The target is a STAS domain-containing protein from Francisellaceae: MITVTNHKWTIETELTLKTVANIYRNFRKNLKKIDKTWIIDFARCDRIDSAGLSLIIEYIKYAQKNNIQIVFKNIDQKTLSLAKVHGAKTILEEYIN

The starting design is an 80-residue minibinder: MTIPEQLEVVRKKAEATGDDDIISFYGLAKKFILDFGKGAATPKEVLDYLSGLLDTAKEVENAKAAQKIVKDLMKIVRNN

Modelled complex:
């Protein structure tokens, strides 16, 4: 489950091989509604694998292209370790608040 | 060809479309296919994930080209 307001997305599910394809499909149109700021809160997200990391990176790329200020809240150390393995830790850390 | 080399071929095809959705399908698949190549994911896990992306590829504006890209990515897994 992802709860979406205008600019805040609360991730209430895992971001893994089991969920990411459906999340991308179900929330594609919601991306178009974000115009200035975008908060993604991971407080209730208990697992992120390589598929989840790929989704996060694609959202960063979308935000960069559209001049959206994206901010990640409650990213855990396991996700940072996974990002390091994929050479993505530095880019992810730019957007952690 | 190695898996990274096969991925680069698909990246170039995706970029050549100029279509953001198609380029995103490549981006959503790359890391998991690399995990497969390193033995960190099974073919079944990766193909199940790619099948989910294929469902979305059927719904985008340039669905034919999007499906082609996702199917090319699935071939990398099936052929290795």
């Amino acid at each position: 489950m992802i709860t979406v307001t205008n600019h805040k997305w609360t991730i209430e599910t895992e971001l893994t091989l089991k969920t990411v394809a459906n999340i991308y499909r179900n929330f594609r149109k919601n991306l178009k509604k974000i115009d200035k700021t975008w908060i993604i809160d991971f407080a209730r997200c208990d697992r992120i694998d390589s598929a989840g990391l790929s989704l996060i990176i694609e959202y960063i790329k979308y935000a960069q292209k559209n001049n959206i200020q994206i901010v990640f809240k409650n990213i855990d150390q396991k996700t940072l370790s996974l990002a390091k393995v994929h050479g993505a830790k530095t880019i992810l850390e730019e957007y952690i608040n | 060809m190695t898996i990274p080399e096969q991925l680069e071929v698909v990246r170039k095809k995706a970029e050549a479309t100029g279509d953001d959705d198609i380029i995103s399908f490549y981006g959503l698949a790359k890391k998991f296919i690399l995990d497969f190549g390193k033995g960190a994911a099974t073919p079944k896990e990766v193909l199940d994930y790619l099948s989910g992306l294929l469902d979305t590829a059927k719904e985008v504006e340039n669905a034919k080209a999007a499906q082609k890209i996702v199917k090319d990515l699935m071939k990398i897994v099936r052929n290795n």

The site is mostly helical. The target offers a largely nonpolar patch made of L17, V20, A21, Y24, A51, L53 and L55, along with charged residues such as R25, R28, E58 and K65. The binder meets it with its second and third helices. Every structure and binding effect described here is computed, not measured.

Each step makes one mutation in the working design, meaning the best binder so far, and is judged against that design.

## Step 1: I22L

In the I22L variant, predicted recognition of the target is far poorer. Binder I22, on helix 2, has no steady contact with the target, yet with leucine there the complex cannot be placed with confidence. Contacts don't explain this, though isoleucine's shape may matter to the binder's own fold. I22 stays.

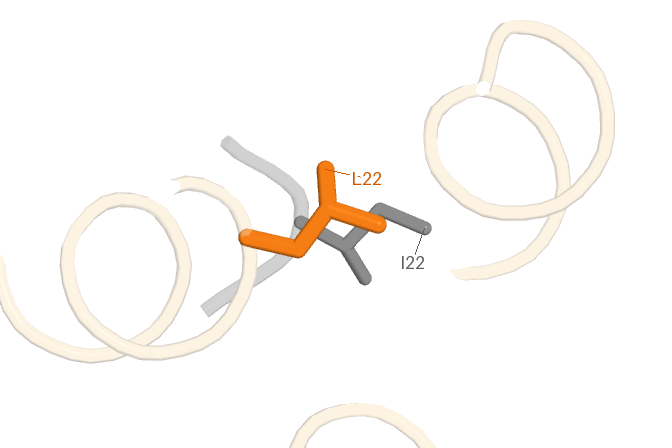
I22L laid onto the earlier design's pose, with the old side chain gray and the new one orange; target residues, blue in close-ups, are too distant to appear. In every panel, a dashed line is a polar contact in that particular model; the text goes by what most predictions agree on, which may be fewer bonds.

## Step 2: F25L

For F25L, the model predicts improved binding. Binder F25, on helix 2, rests against target Y24, while the smaller leucine only grazes it. Less contact is no obvious reason for a gain, but removing the ring may let the helix settle more comfortably beside the tyrosine. F25L joins the working design.

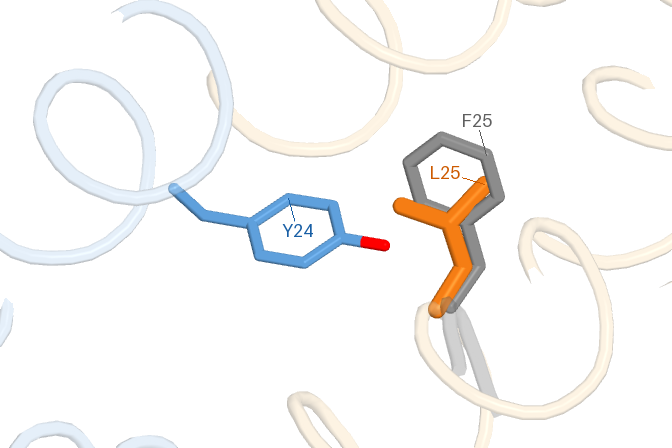
F25L beside target Y24.

## Step 3: T56Y

The T56Y variant is predicted to lose much of its affinity. On helix 3, both threonine and tyrosine lie against target Y24 and R25, and binder S24 even gains a hydrogen bond to target Y24. The contacts leave the loss unexplained, although a large ring may fit poorly here. T56 is retained.

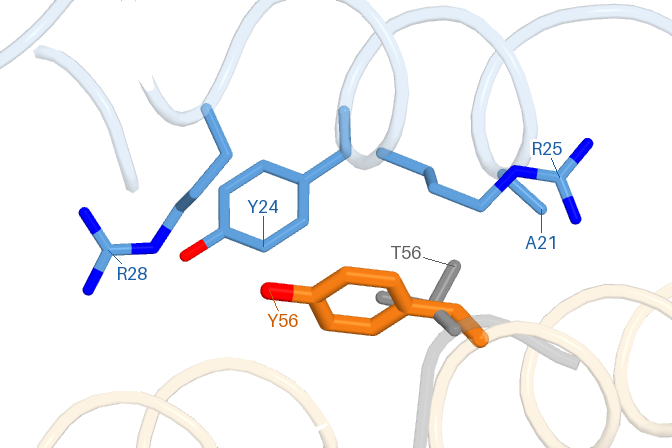
T56Y with target A21, Y24, R25 and R28.

## Step 4: E45L

With E45L, the binder is expected to bind far less avidly than the working design. Leucine keeps this helix 3 position in contact with target L17, but elsewhere binder K31 loses its contact with target L53. Pairing two leucines looks attractive, yet the position may be exposed enough to prefer a charged side chain. E45 stays.

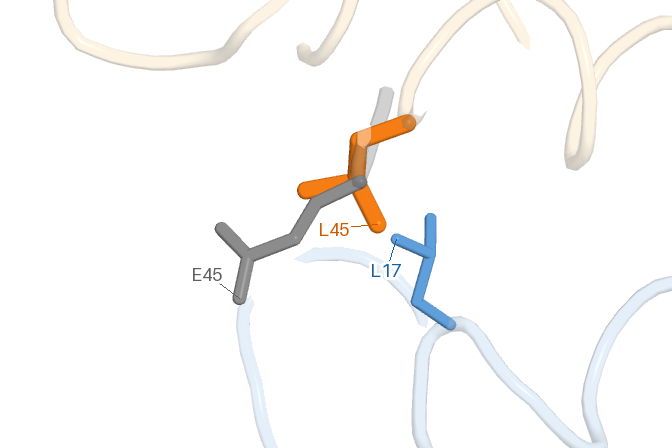
E45L next to target L17.

## Step 5: I23M

Predicted affinity after I23M is about unchanged. Neither isoleucine nor methionine makes a lasting contact with the target from this spot on helix 2, so the exchange probably has little to act on. The working design keeps I23.

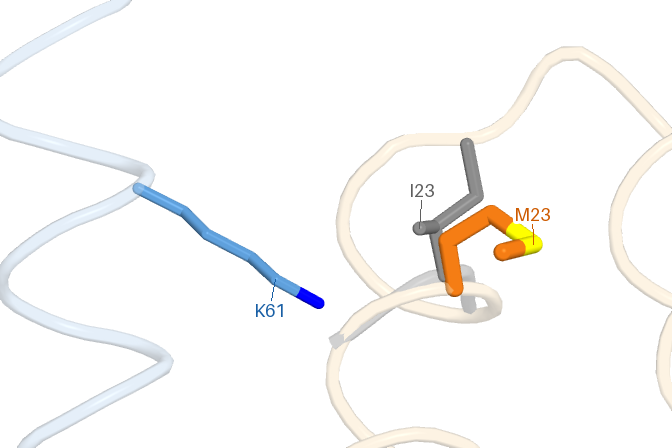
I23M with target K61.

## Step 6: V60A

In the V60A variant, modelled recognition of the target is intact. Binder V60 sits in a loop and just brushes target R28. Alanine gives that up, while binder T56 gains a hydrogen bond to the backbone of target A21. These changes may be minor or may cancel, and the mutation is not carried forward.

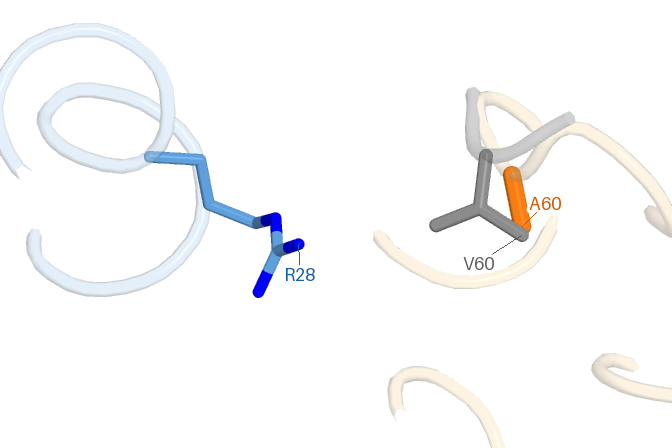
V60A with target R28.

## Step 7: L28V

The model reports greatly impaired binding for L28V. From helix 2, binder L28 reaches target Y24, S54, L55 and E58, whereas valine reaches only Y24 and E58. Binder D20 also stops packing against target K65, and binder S24 loses its hydrogen bond to target E58.

New contacts from binder S24 and L25 to target Y24 do not make up for this. Valine is probably too short to fill the space, so L28 stays.

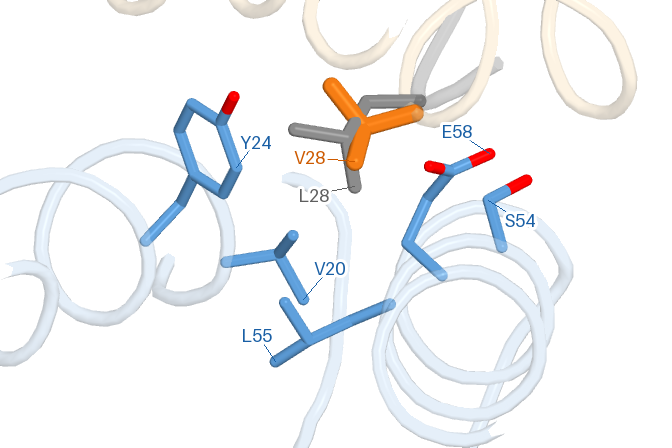
L28V among target V20, Y24, S54, L55 and E58.

## Step 8: L53S

The L53S variant suffers a large loss of predicted affinity. Binder L53, on helix 3, covers target A21, a natural pairing of nonpolar side chains. Serine yields no reliable model of the complex, so its contacts cannot be read. Losing that hydrophobic cover is a plausible cause, and the leucine is kept.

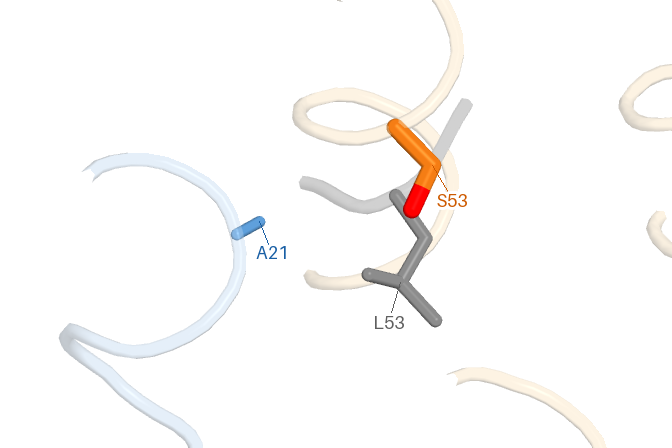
L53S with target A21.

## Step 9: D20Y

The binder with D20Y is expected to bind less avidly than the working design. Binder D20, on helix 2, lies against target K65 and forms a salt bridge with it. Tyrosine leans on target Y62 instead, and binder S24 gains a hydrogen bond to target Y24. The charge pair seems worth more than these replacements, and D20 stays.

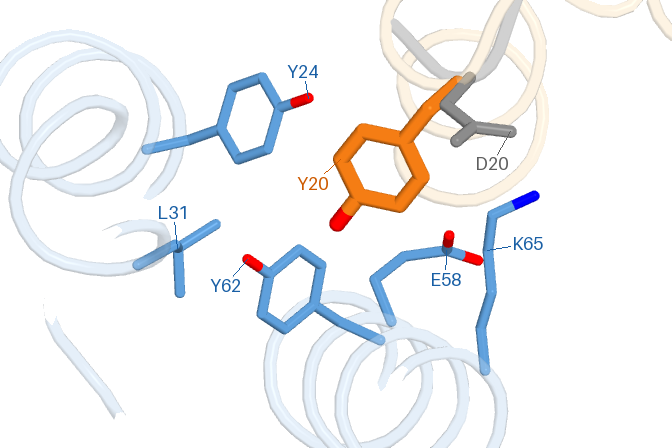
D20Y with target Y24, L31, E58, Y62 and K65.

## Step 10: K31L

Computed affinity after K31L is greatly improved. Binder K31, on helix 2, sits against target L53 and H86, and leucine keeps the same partners. The likely difference is chemical: leucine offers a nonpolar surface without the cost of drawing a charged group away from water. The working design now carries F25L/K31L.

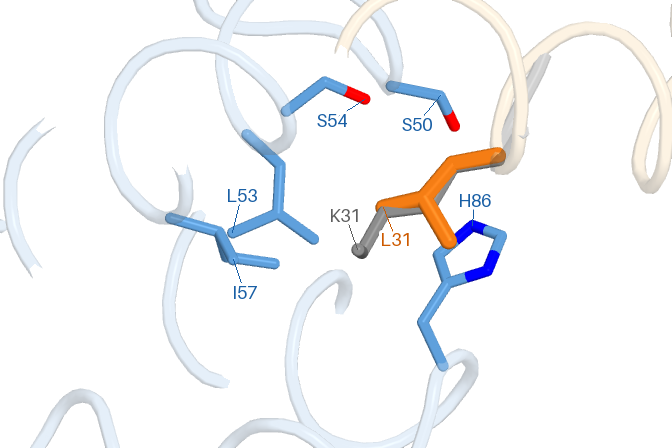
K31L with target S50, L53, S54, I57 and H86.

## Step 11: S24V

In the S24V variant, predicted recognition of the target is about the same. Binder S24, on helix 2, touches target Y24 and hydrogen bonds to target E58. Valine rests against both but cannot make that bond, and binder D20 loses its packing against target K65. Added nonpolar contact may offset the losses. S24 stays.

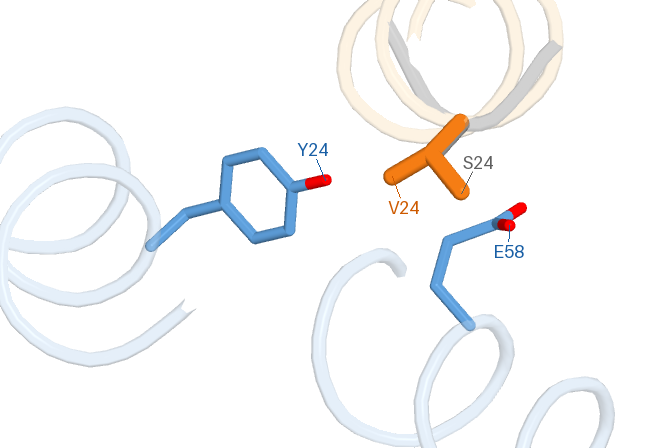
S24V beside target Y24 and E58.

## Step 12: I23M

For I23M, now on the F25L/K31L background, the model predicts essentially unaltered binding. Isoleucine skims target K61, and methionine skims target E58 instead. Such glancing contacts suggest a position at the rim of the interface, and the mutation is again left out.

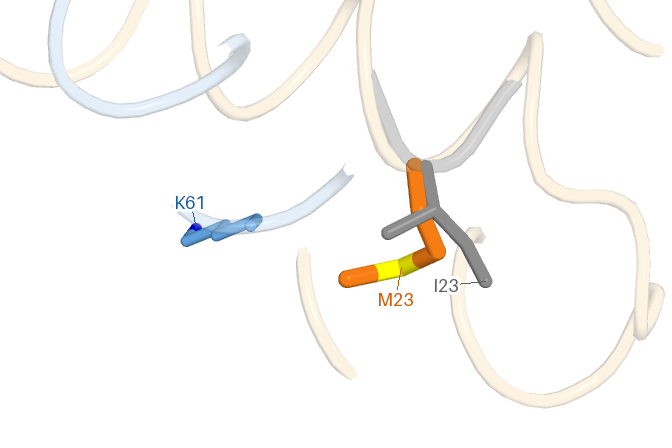
I23M shown with target K61.

## Step 13: S24N

The S24N variant loses affinity in the prediction. Asparagine forms a hydrogen bond to target Y24, replacing serine's packing on that ring and its bond to target E58. Binder D20 also ceases to lie against target K65. Since valine is tolerated despite similar losses, asparagine's longer, polar side chain may simply fit less well. S24 is retained.

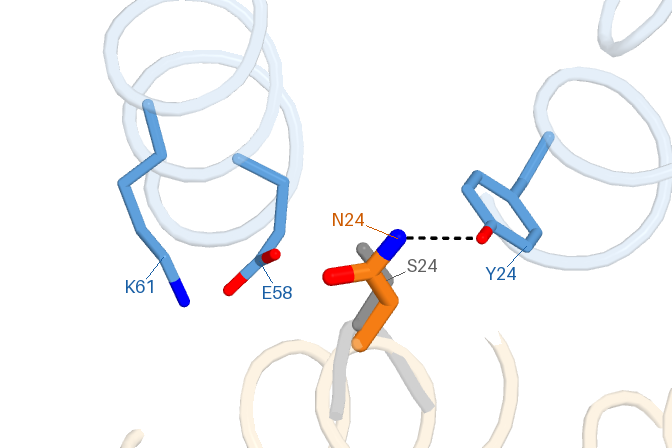
S24N with target Y24, E58 and K61.

## Step 14: L53E

With L53E, the binder is predicted to bind much less avidly than the working design. Glutamate hardly reaches target A21, which leucine covers. Binder L28 also loses contact with target S54, as does binder E45 with target L17. Together with the serine result, this suggests that the position needs a hydrophobic side chain. Binder L53 stays.

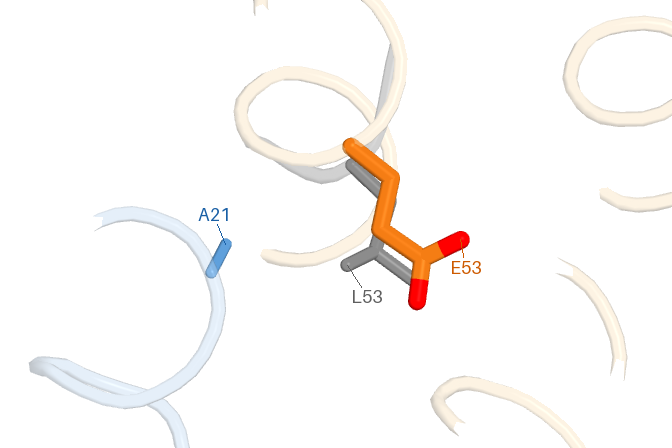
L53E with target A21.

## Step 15: E45F

Modelled affinity after E45F is reduced. Phenylalanine meets target L17 as glutamate does, and binder Y49 gains contact with target A21, so the contacts offer no clear cause. Both hydrophobic replacements fare worse than glutamate, which fits a partly water-exposed position. E45 is kept.

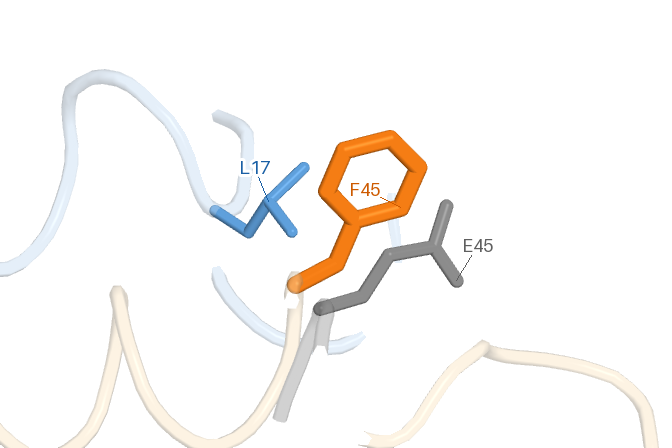
E45F next to target L17.

## Step 16: D21S

In the D21S variant, recognition of the target is predicted to hold steady. Binder D21, on helix 2, forms a salt bridge with target R28, whereas serine only lightly touches target Y24 and R28. Salt bridges can add little where water competes for the charges, which may be the case here. With nothing gained, D21 stays.

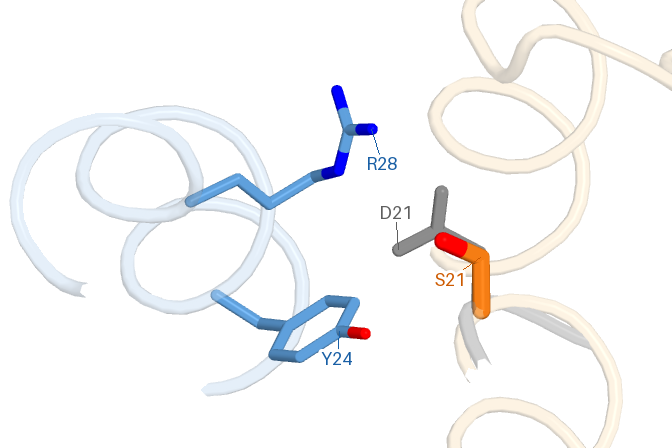
D21S with target Y24 and R28.

## Step 17: L25W

The model gives L25W severely impaired binding. Tryptophan presses against target Y24, which leucine only grazes, but binder E45 loses contact with target L17, and binder T56 with target Y24. Both aromatic residues rank below leucine here, suggesting that bulk at this spot holds other parts of the binder away from the target. L25 remains.

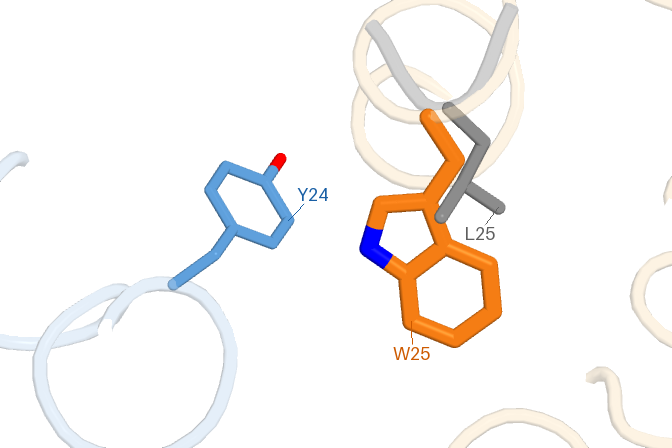
L25W beside target Y24.

## Step 18: S24L

The S24L variant is predicted to lose a great deal of affinity. Leucine contacts target Y24 and E58 without serine's hydrogen bond. Binder D21 gains a hydrogen bond to target Y24 and a salt bridge with target K32, and binder L25 settles against target Y24.

Added contacts evidently need not mean a better fit. With valine tolerated, asparagine worse and leucine far worse, limited room is the likeliest reading. S24 stays.

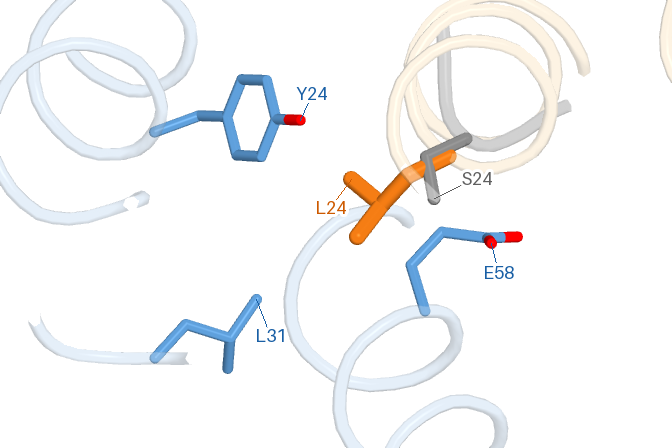
S24L with target Y24, L31 and E58.

## Step 19: F32D

The binder with F32D is expected to bind more avidly than the working design. Binder F32, on helix 2, contacts target L17. Aspartate keeps that contact, adds target S50 and A51, and hydrogen bonds to the backbone of A51. Binder Y49 also gains contact with target A21.

A carboxylate is a good partner for a backbone NH, and these gains appear to outweigh having the like charge of target D49 nearby. F32D is carried forward.

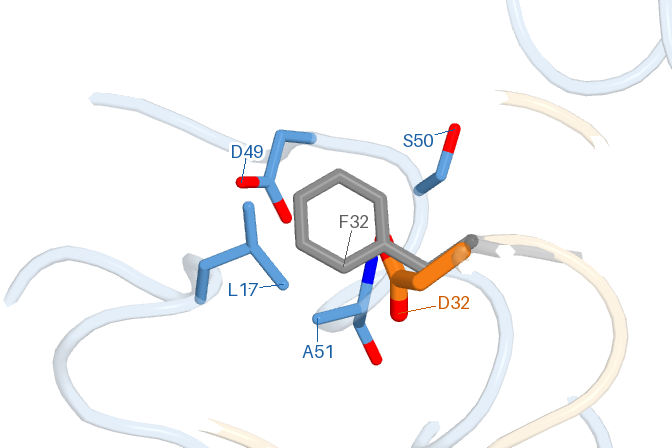
F32D with target L17, D49, S50 and A51.

## The resulting design

The best design overall is F25L/K31L/F32D, predicted to bind far better than the starting design and with a confidently modelled interface.

Its sequence is: MTIPEQLEVVRKKAEATGDDDIISLYGLAKLDILDFGKGAATPKEVLDYLSGLLDTAKEVENAKAAQKIVKDLMKIVRNN

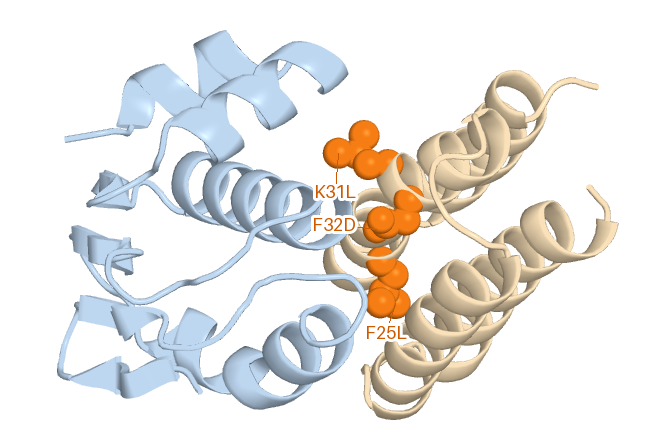
The whole final complex, with the target pale blue, the binder pale orange and the side chains that differ from the start as orange spheres.

## What this target wants from a binder

The predictions favor an interface built around leucines. Binder L28 spans target Y24, S54, L55 and E58, binder L31 meets target L53 and H86, and binder L53 covers target A21. Valine at binder position 28, lysine at 31, and serine or glutamate at 53 all fare far worse. Binder Y49 lies across target L17, V20, A21 and A51, although no mutation tests its importance.

Around these, the predictions favor well-placed polar groups: binder D32 at the backbone of target A51, binder D20 paired with target K65, and binder E45 in preference to leucine or phenylalanine. Binder D35 bonds to target S50 and binder E59 pairs with target R25, both untested. The salt bridge from binder D21 seems dispensable, and binder positions 23 and 60 tolerate the changes tried.

The main thing to avoid is bulk near target Y24. The models prefer serine or valine at binder position 24, leucine over an aromatic ring at 25, and threonine over tyrosine at 56. They also favor keeping binder I22, even though it makes no steady contact with the target.